# Mutating a minibinder against Bacillus subtilis YlxG

The target is YlxG, an uncharacterized protein of the FlaA locus in Bacillus subtilis.

Target sequence: MTSISSEYKLPEKTNTVSTNNSSLGKDEFLKILMTQVQNQDPLNPIDDKEFISQMATFSSLEQMMNLNTTMTQFVENQDPFTTYVDWMGKEVSWTDGKSATDKTGTVSSVKHFKGNYYLVLDDGTEISPANVMSVGQSSK

Starting binder sequence: SNPAALVAEIGGRRYFVVQVGDELRVFRTSLPGAGERALAALRRLAERALREHPSDFTREEVDATIRRFERLVREEERRLRAQ

This is the structural model for those sequences.
């Protein structure tokens, strides 16, 4: 039994009318949690680590709850997150302000750090999205 | 404060999501090398966190998170091949 699911929103199905409200955030949360639970490795069960497995399960649930909250906040706040993650796999052109020609690179991941977004390119270069001149229709 | 890594589905697309401390990294699972890059990011950020914030992170939890995420990456890569 995961403490997230049983503790979070389904405790009193019989006496509450909140079972069908706030479904958007709950649906996203349930998908993330179910994916993590389903991806436990059933091919190699760990029998002699039952104590360690229980401790790891609690830590994993806390990790998933915190991260799920962060992702939910990005969606609810109309954060530019969805725009930048859509750029992954696309080539961008960008400038450092001094080059005669724009630089190019393929976005491999998105980074968020202390309220700021960065695009991380295939070569590891981190750029501000504000410096991007074009996306996906690159001069290449 | 503990490292976190998971697979998320948002808007019909799937992402590896890694968070250690104040840094969050997001990788689209369908792109070549995404799993390898997400794992490398998790390892790098977690080792840095153990060095810089030893009161907030333990080796045992970091290692368990990394091993669990390795399994998630393998399973997601199988899912992508099988569709």
């Amino acid at each position: 039994m995961t403490s997230i699911s049983s503790e979070y929103k389904l405790p009193e199905k019989t006496n509450t009318v909140s079972t069908n409200n706030s479904s958007l955030g709950k649906d996203e949360f349930l998908k993330i949690l179910m994916t993590q639970v389903q991806n436990q490795d059933p091919l190699n069960p760990i029998d002699d680590k039952e104590f360690i497995s229980q401790m790891a399960t609690f830590s994993s649930l806390e990790q998933m709850m915190n991260l799920n909250t962060t992702m939910t906040q990005f969606v609810e706040n109309q954060d530019p997150f969805t725009t930048y993650v859509d750029w992954m796999g696309k080539e961008v052109s960008w400038t450092d302000g001094k080059s005669a020609t724009d630089k190019t690179g393929t976005v491999s991941s998105v980074k968020h750090f202390k309220g700021n977004y960065y695009l991380v390119l295939d070569d590891g270069t981190e750029i501000s999205p504000a410096n991007v001149m074009s996306v996906g229709q690159s001069s290449k | 404060s503990n490292p976190a890594a998971l697979v998320a589905e948002i808007g019909g697309r799937r992402y590896f999501v890694v968070q250690v401390g104040d840094e969050l990294r997001v990788f689209r699972t369908s792109l070549p090398g995404a799993g390898e890059r997400a794992l490398a990011a998790l390892r790098r950020l977690a080792e840095r966190a153990l060095r810089e914030h030893p009161s907030d992170f333990t080796r045992e939890e970091v290692d368990a998170t990394i091993r669990r995420f390795e399994r998630l990456v393998r399973e997601e890569e199988r899912r992508l091949r099988a569709q």

All structures and binding effects here are computed, and only experiments could confirm them.

## Arg13 to Lys

The starting binder is our first template, and its Arg13 forms a salt bridge with target Asp86. In a word, the predicted effect of Arg13 to Lys is neutral. The binder shifts on the target, but lysine keeps the bridge, suggesting that either positive side chain serves. The template keeps arginine.

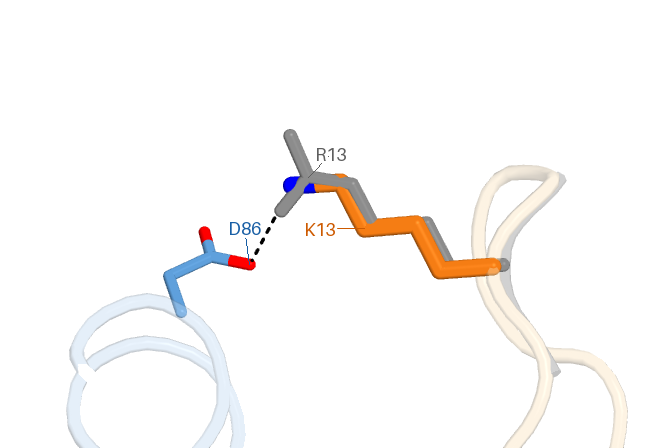
Arg13 to Lys beside target Asp86, with the old side chain gray, the new one orange and the target blue. Each close-up shows one of several predicted models, with close polar atoms joined by dashes; the text counts only contacts that most of the models share.

## Arg28 to Pro

Arg28, in the binder's third strand, hydrogen-bonds to the backbone of target Val85 and rests against target Met88. Once proline is introduced, predicted binding becomes far weaker. The variant cannot be placed reliably on the target and is dropped. Proline lacks an amide hydrogen and restricts the backbone, so it may distort the strand.

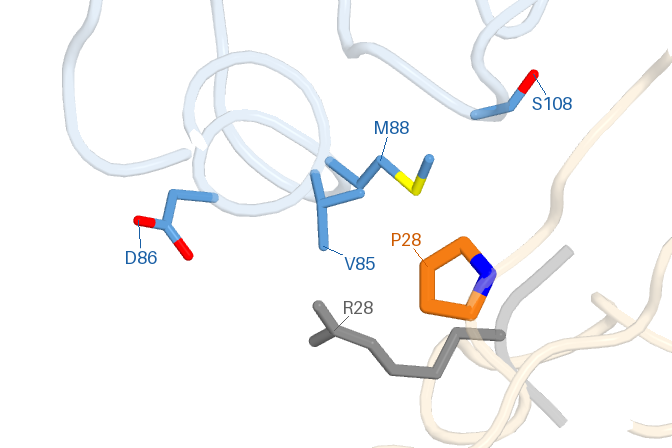
Arg28 to Pro, with target Val85, Asp86, Met88 and Ser108.

## Pro3 to Thr, Leu6 to Val, Leu24 to Val and Val26 to Ile

Binder Pro3 grazes target Gln63, and binder Leu6 meets target Leu67. In the third strand, Leu24 and Val26 touch target Phe74 and Phe81, respectively, and pair with the backbones of target His112 and Val110. Were the binder to take on all four mutations, the expected result would be a loss of binding.

The binder sits differently, though the backbone pairing survives. Thr3 brushes target Gln38, Val6 moves to target Val37, Val24 loses target Phe74, and Ile26 adds target Val85. No single mutation can be blamed, and none is kept.

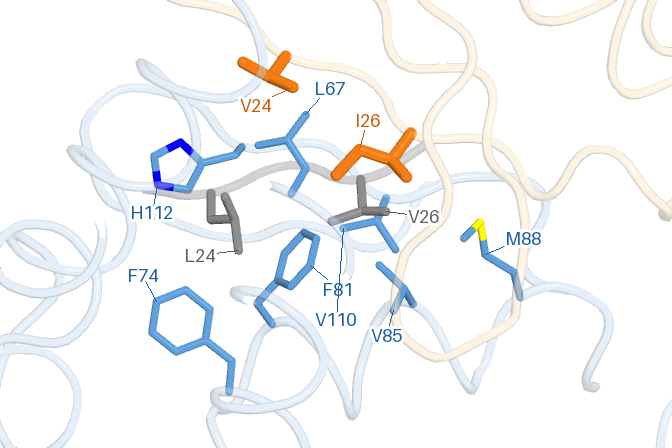
Val26 to Ile and Leu24 to Val, with target Phe74, Phe81, Val85, Val110 and His112.

## Leu6 to Ile, Leu24 to Ile, Val26 to Ala and Ala64 to Leu

Binder Leu6, Leu24 and Val26 again start against target Leu67, Phe74 and Phe81, while Ala64, in the binder's second helix, has no lasting contact. As a result of these mutations, predicted affinity is gained, and this variant becomes the template.

The binder shifts, with Ile6 against target Met64, Leu67 and Asn68, and Ile24 against target Leu67 and Met71. Ala26 retains its predecessor's contacts, and Leu64 reaches target Ala56 and Thr57. Binder Ala8 also gains target Met71, and binder Ile10 gains target Val75 and Thr82. Broader nonpolar packing along the target's helices probably helps, though this variant cannot divide the credit.

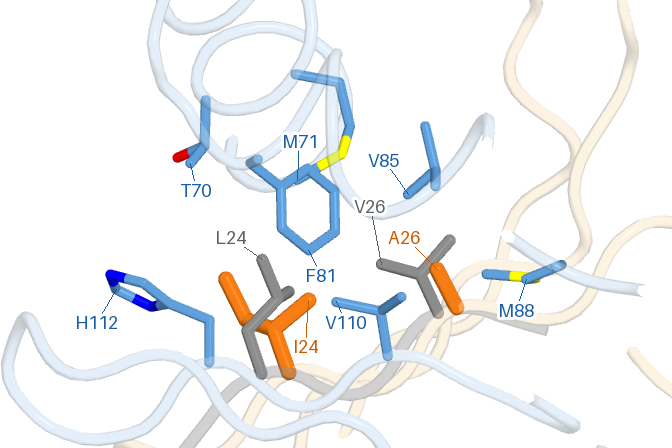
Leu24 to Ile and Val26 to Ala, with target Met71, Phe81, Val110 and His112.

## Ile6 to Ala, Val17 to Ile, Ile24 to Gln and Arg68 to Gln

Binder Ile6, Val17 and Ile24 gather around target Leu67, the latter two also touching target Met71. Binder Arg68 hydrogen-bonds to target Ser60. Our model estimates that these mutations together greatly diminish binding. No dependable arrangement of the complex emerges, so the template stands. Shrinking position 6 and making position 24 polar could undo the hydrophobic cluster, but the other mutations may contribute.

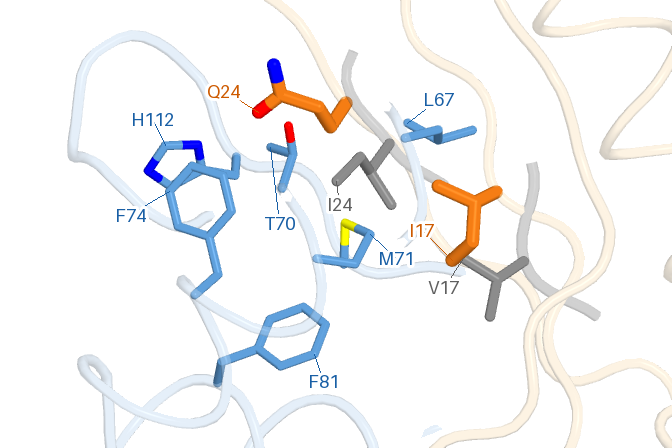
Ile24 to Gln and Val17 to Ile, with target Leu67, Met71, Phe74 and His112.

## Arg28 to Glu

In this template, Arg28 hydrogen-bonds to the backbone of target Val85, Asp86 and Met88. Predicted binding after mutation to glutamate is about the same, and arginine stays. Glu28 loses those bonds but still leans on target Met88, while binder Arg13 picks up the backbone of target Val85 and Asp86, perhaps compensating. This tolerance suggests that proline's problem here lies in the main chain.

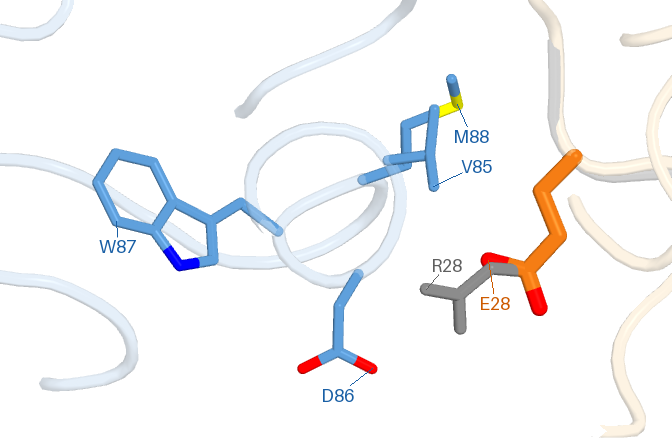
Arg28 to Glu, with target Val85, Asp86, Trp87 and Met88.

## Ser1 to Gln

Ser1, at the binder's tip, only skims target Gln63. Summed up in a word, the prediction for Ser1 to Gln is neutral. The longer side chain settles against that residue, but a contact from a presumably mobile chain end may be worth little. The template is unchanged.

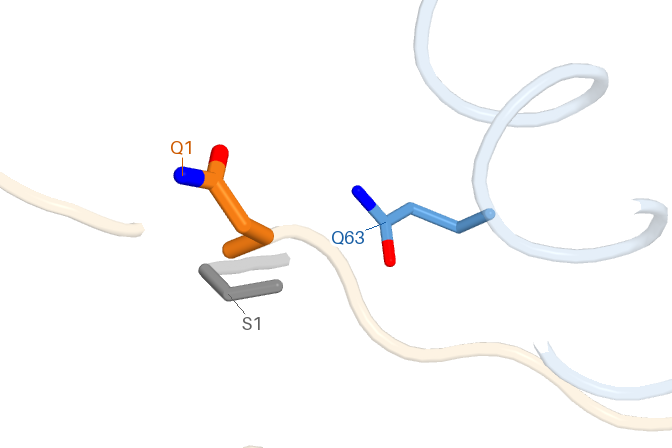
Ser1 to Gln beside target Gln63.

## Tyr15 to Pro

Tyr15, in the binder's second strand, lies against target Val85 and Met88 and hydrogen-bonds to the Val85 backbone. Once proline is introduced, the design becomes a weaker binder in the prediction. Pro15 still touches target Val85 but loses the hydrogen bond and the Met88 contact. Both the missing aromatic side chain and strain in the strand are plausible causes. Tyrosine stays.

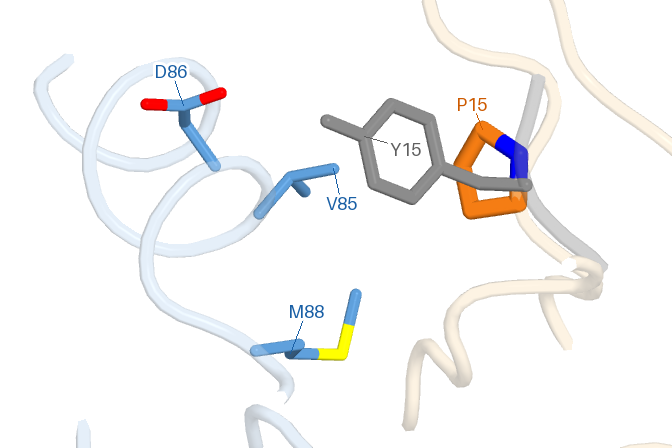
Tyr15 to Pro, with target Val85, Asp86 and Met88.

## Arg25 to Glu

Binder Arg25 faces a target strand, hydrogen-bonding to its Ser109 and lying alongside its Lys111. Were the binder to take on glutamate here, the modelled result would be an improvement in binding.

Glu25 keeps both interactions and adds packing against target Ser109, while binder Glu23 loses its packing against target Lys111. The likely reason for the gain is electrostatic: a negative charge replaces a positive one beside the lysine, although no new salt bridge appears. This variant becomes the template.

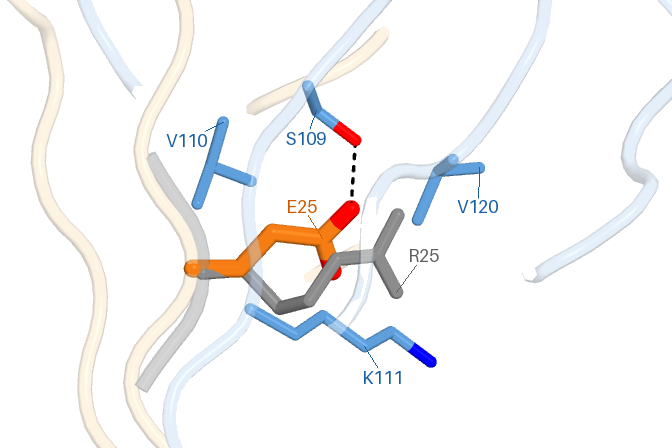
Arg25 to Glu, with target Ser109, Val110, Lys111 and Val120.

## Arg28 to Glu alongside Glu25

In the new template, Arg28 still bonds to the backbone of target Val85, Asp86 and Met88. As a result of Arg28 to Glu, computed affinity is neither clearly gained nor lost. Glutamate again keeps only the packing against target Met88, and binder Arg13 gains a bond to the backbone of target Asp86. The Arg28 hydrogen bonds seem dispensable, though the template retains them.

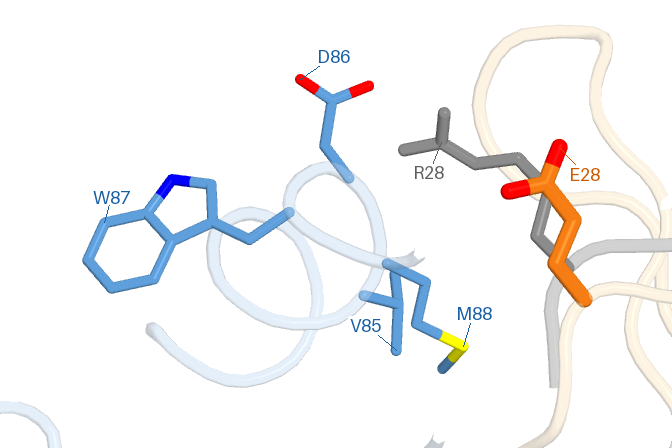
Arg28 to Glu, shown with target Val85 through Met88.

## Glu60 to Gln

Glu60, in the binder's second helix, touches target Ala56. Our model estimates that Glu60 to Gln leaves binding essentially unchanged. Gln60 touches target Ile52 instead, and the charge seems to matter little here. The mutation is not carried forward.

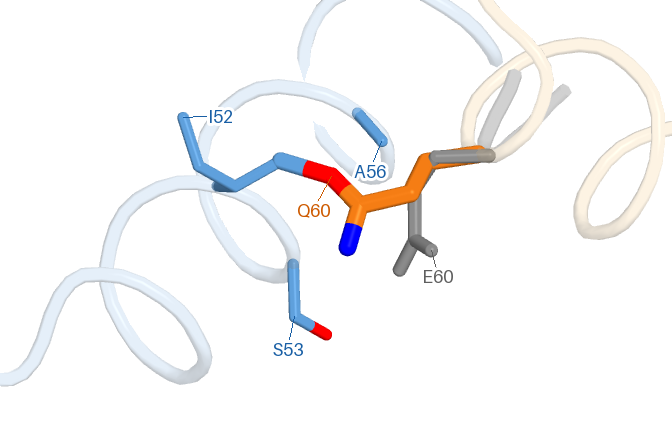
Glu60 to Gln, with target Ile52, Ser53 and Ala56.

## Glu61 to Leu

Binder Glu61 contacts target Ala56 and hydrogen-bonds to target Ser59. Predicted binding after Glu61 to Leu is slightly stronger, and leucine joins the template. It gives up the hydrogen bond and lies across target Ala56, Ser59 and Ser60, while binder Phe57 gains target Met55, Ala56 and Ser59. This uncharged stretch of helix may prefer a neighbour that is easier to strip of water than a carboxylate.

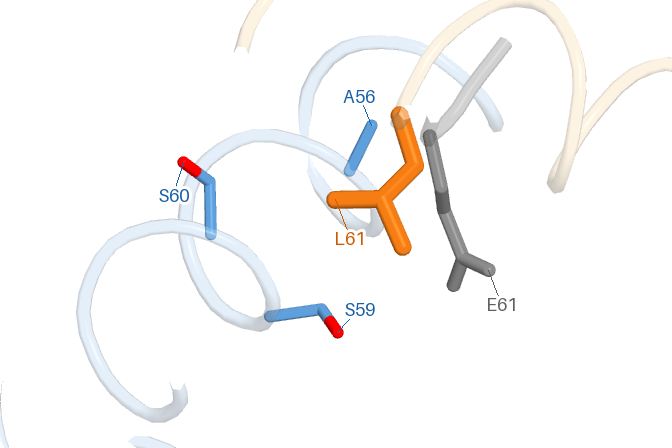
Glu61 to Leu, with target Ala56, Ser59 and Ser60.

## Leu31 to Ile

Leu31, in a binder loop, rests on target Met88 and Gly89. If one word has to describe the computed effect of Leu31 to Ile, it is neutral. Isoleucine keeps target Met88 and loses Gly89, suggesting that the glycine contact matters little. The template keeps leucine.

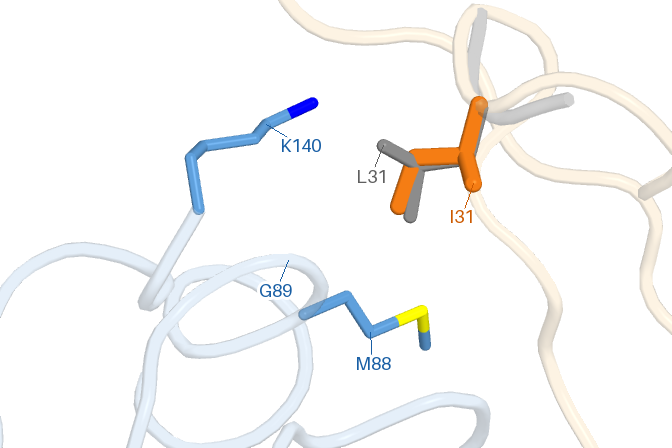
Leu31 to Ile, with target Met88, Gly89 and Lys140.

## Arg68 to Tyr

Binder Arg68 hydrogen-bonds to target Ser60 and touches target Met64. Once tyrosine is introduced, the design is predicted to bind neither more tightly nor more weakly. Tyr68 keeps target Met64 and trades the hydrogen bond for contacts with target Ile4 and Ser6. These changes may offset each other, and arginine remains.

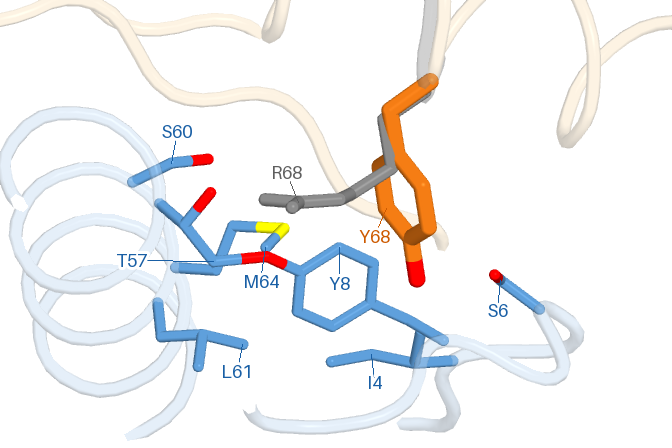
Arg68 to Tyr, with target Ile4, Ser6, Ser60 and Met64.

## Leu61 to Ala

Binder Leu61 covers target Ala56, Ser59 and Ser60. Were the binder to take on alanine here, we would expect no real change in binding. Ala61 reaches only target Ala56, so leucine's slight earlier advantage may owe more to removing glutamate than to adding bulk. Leucine stays in the template.

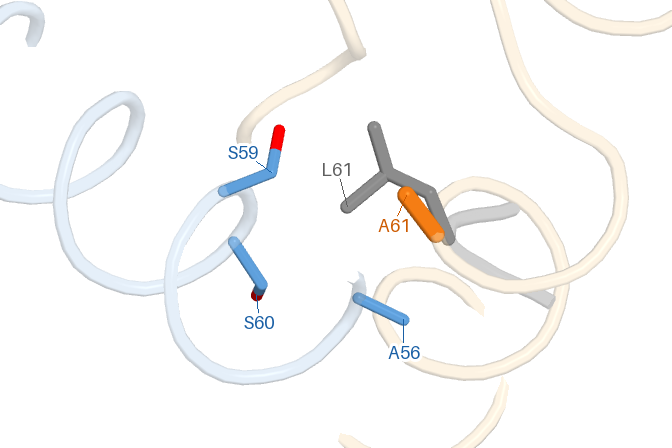
Leu61 to Ala, with target Ala56, Ser59 and Ser60.

## Ala26 to Val

Binder Ala26 touches target Phe81 and pairs with the backbone of target Val110. As a result of restoring the original valine, predicted affinity is lost, so alanine stays.

Val26 keeps both contacts, but binder Ala8 loses target Met71, and binder Ile10 moves from target Thr82 and Val85 to Phe81. The branched side chain may crowd the interface and disturb nearby packing. This variant isolates one of the four mutations adopted together and supports a small residue here, consistent with the poorer result for the variant containing Ile26.

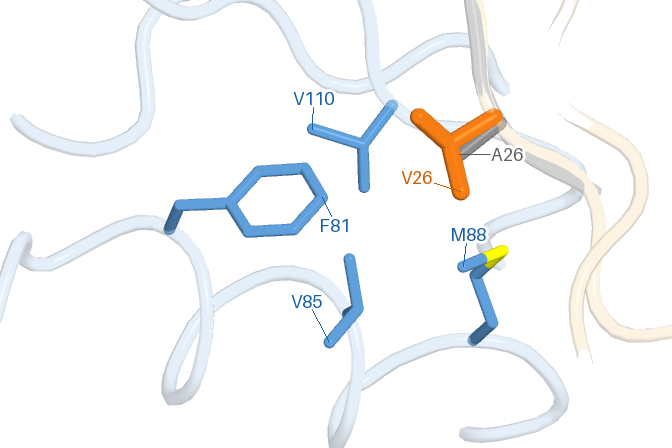
Ala26 to Val, with target Phe81, Val85, Met88 and Val110.

## The resulting design

The best design carries Leu6 to Ile, Leu24 to Ile, Arg25 to Glu, Val26 to Ala, Glu61 to Leu and Ala64 to Leu. It is predicted to bind far better than the starting binder, with a confidently modelled interface.

Final binder sequence: SNPAAIVAEIGGRRYFVVQVGDEIEAFRTSLPGAGERALAALRRLAERALREHPSDFTRELVDLTIRRFERLVREEERRLRAQ

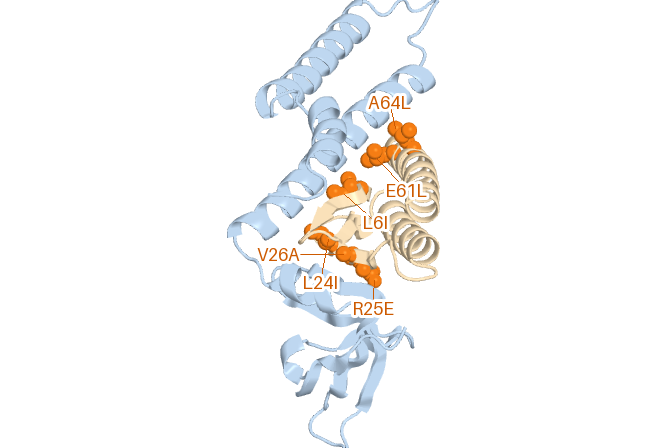
The whole final complex, with the target pale blue, the binder pale orange and the side chains that differ from the start as orange spheres.

## What YlxG wants from a binder

The predictions favor a binder strand that pairs with target His112 and Val110 through positions 24 and 26. Along it, they prefer a small alanine at 26, against target Phe81, and glutamate over arginine at 25, beside target Lys111.

They also favor hydrophobic side chains at binder positions 6, 17 and 24 around target Leu67 and Met71, although that evidence comes from combined mutations. Binder Tyr15 suits target Val85 and Met88, and either arginine or lysine at 13 can pair with target Asp86. On the binder's second helix, an uncharged residue at 61 appears slightly helpful, with Phe57 and Leu64 also covering the target helix from Met55 to Ser60.

Binder positions 1, 31, 60 and 68 tolerate the single mutations tried, and 28 tolerates glutamate. The predictions argue against proline at strand positions 15 and 28, extra bulk at 26 and, more tentatively, smaller or polar residues in the hydrophobic cluster.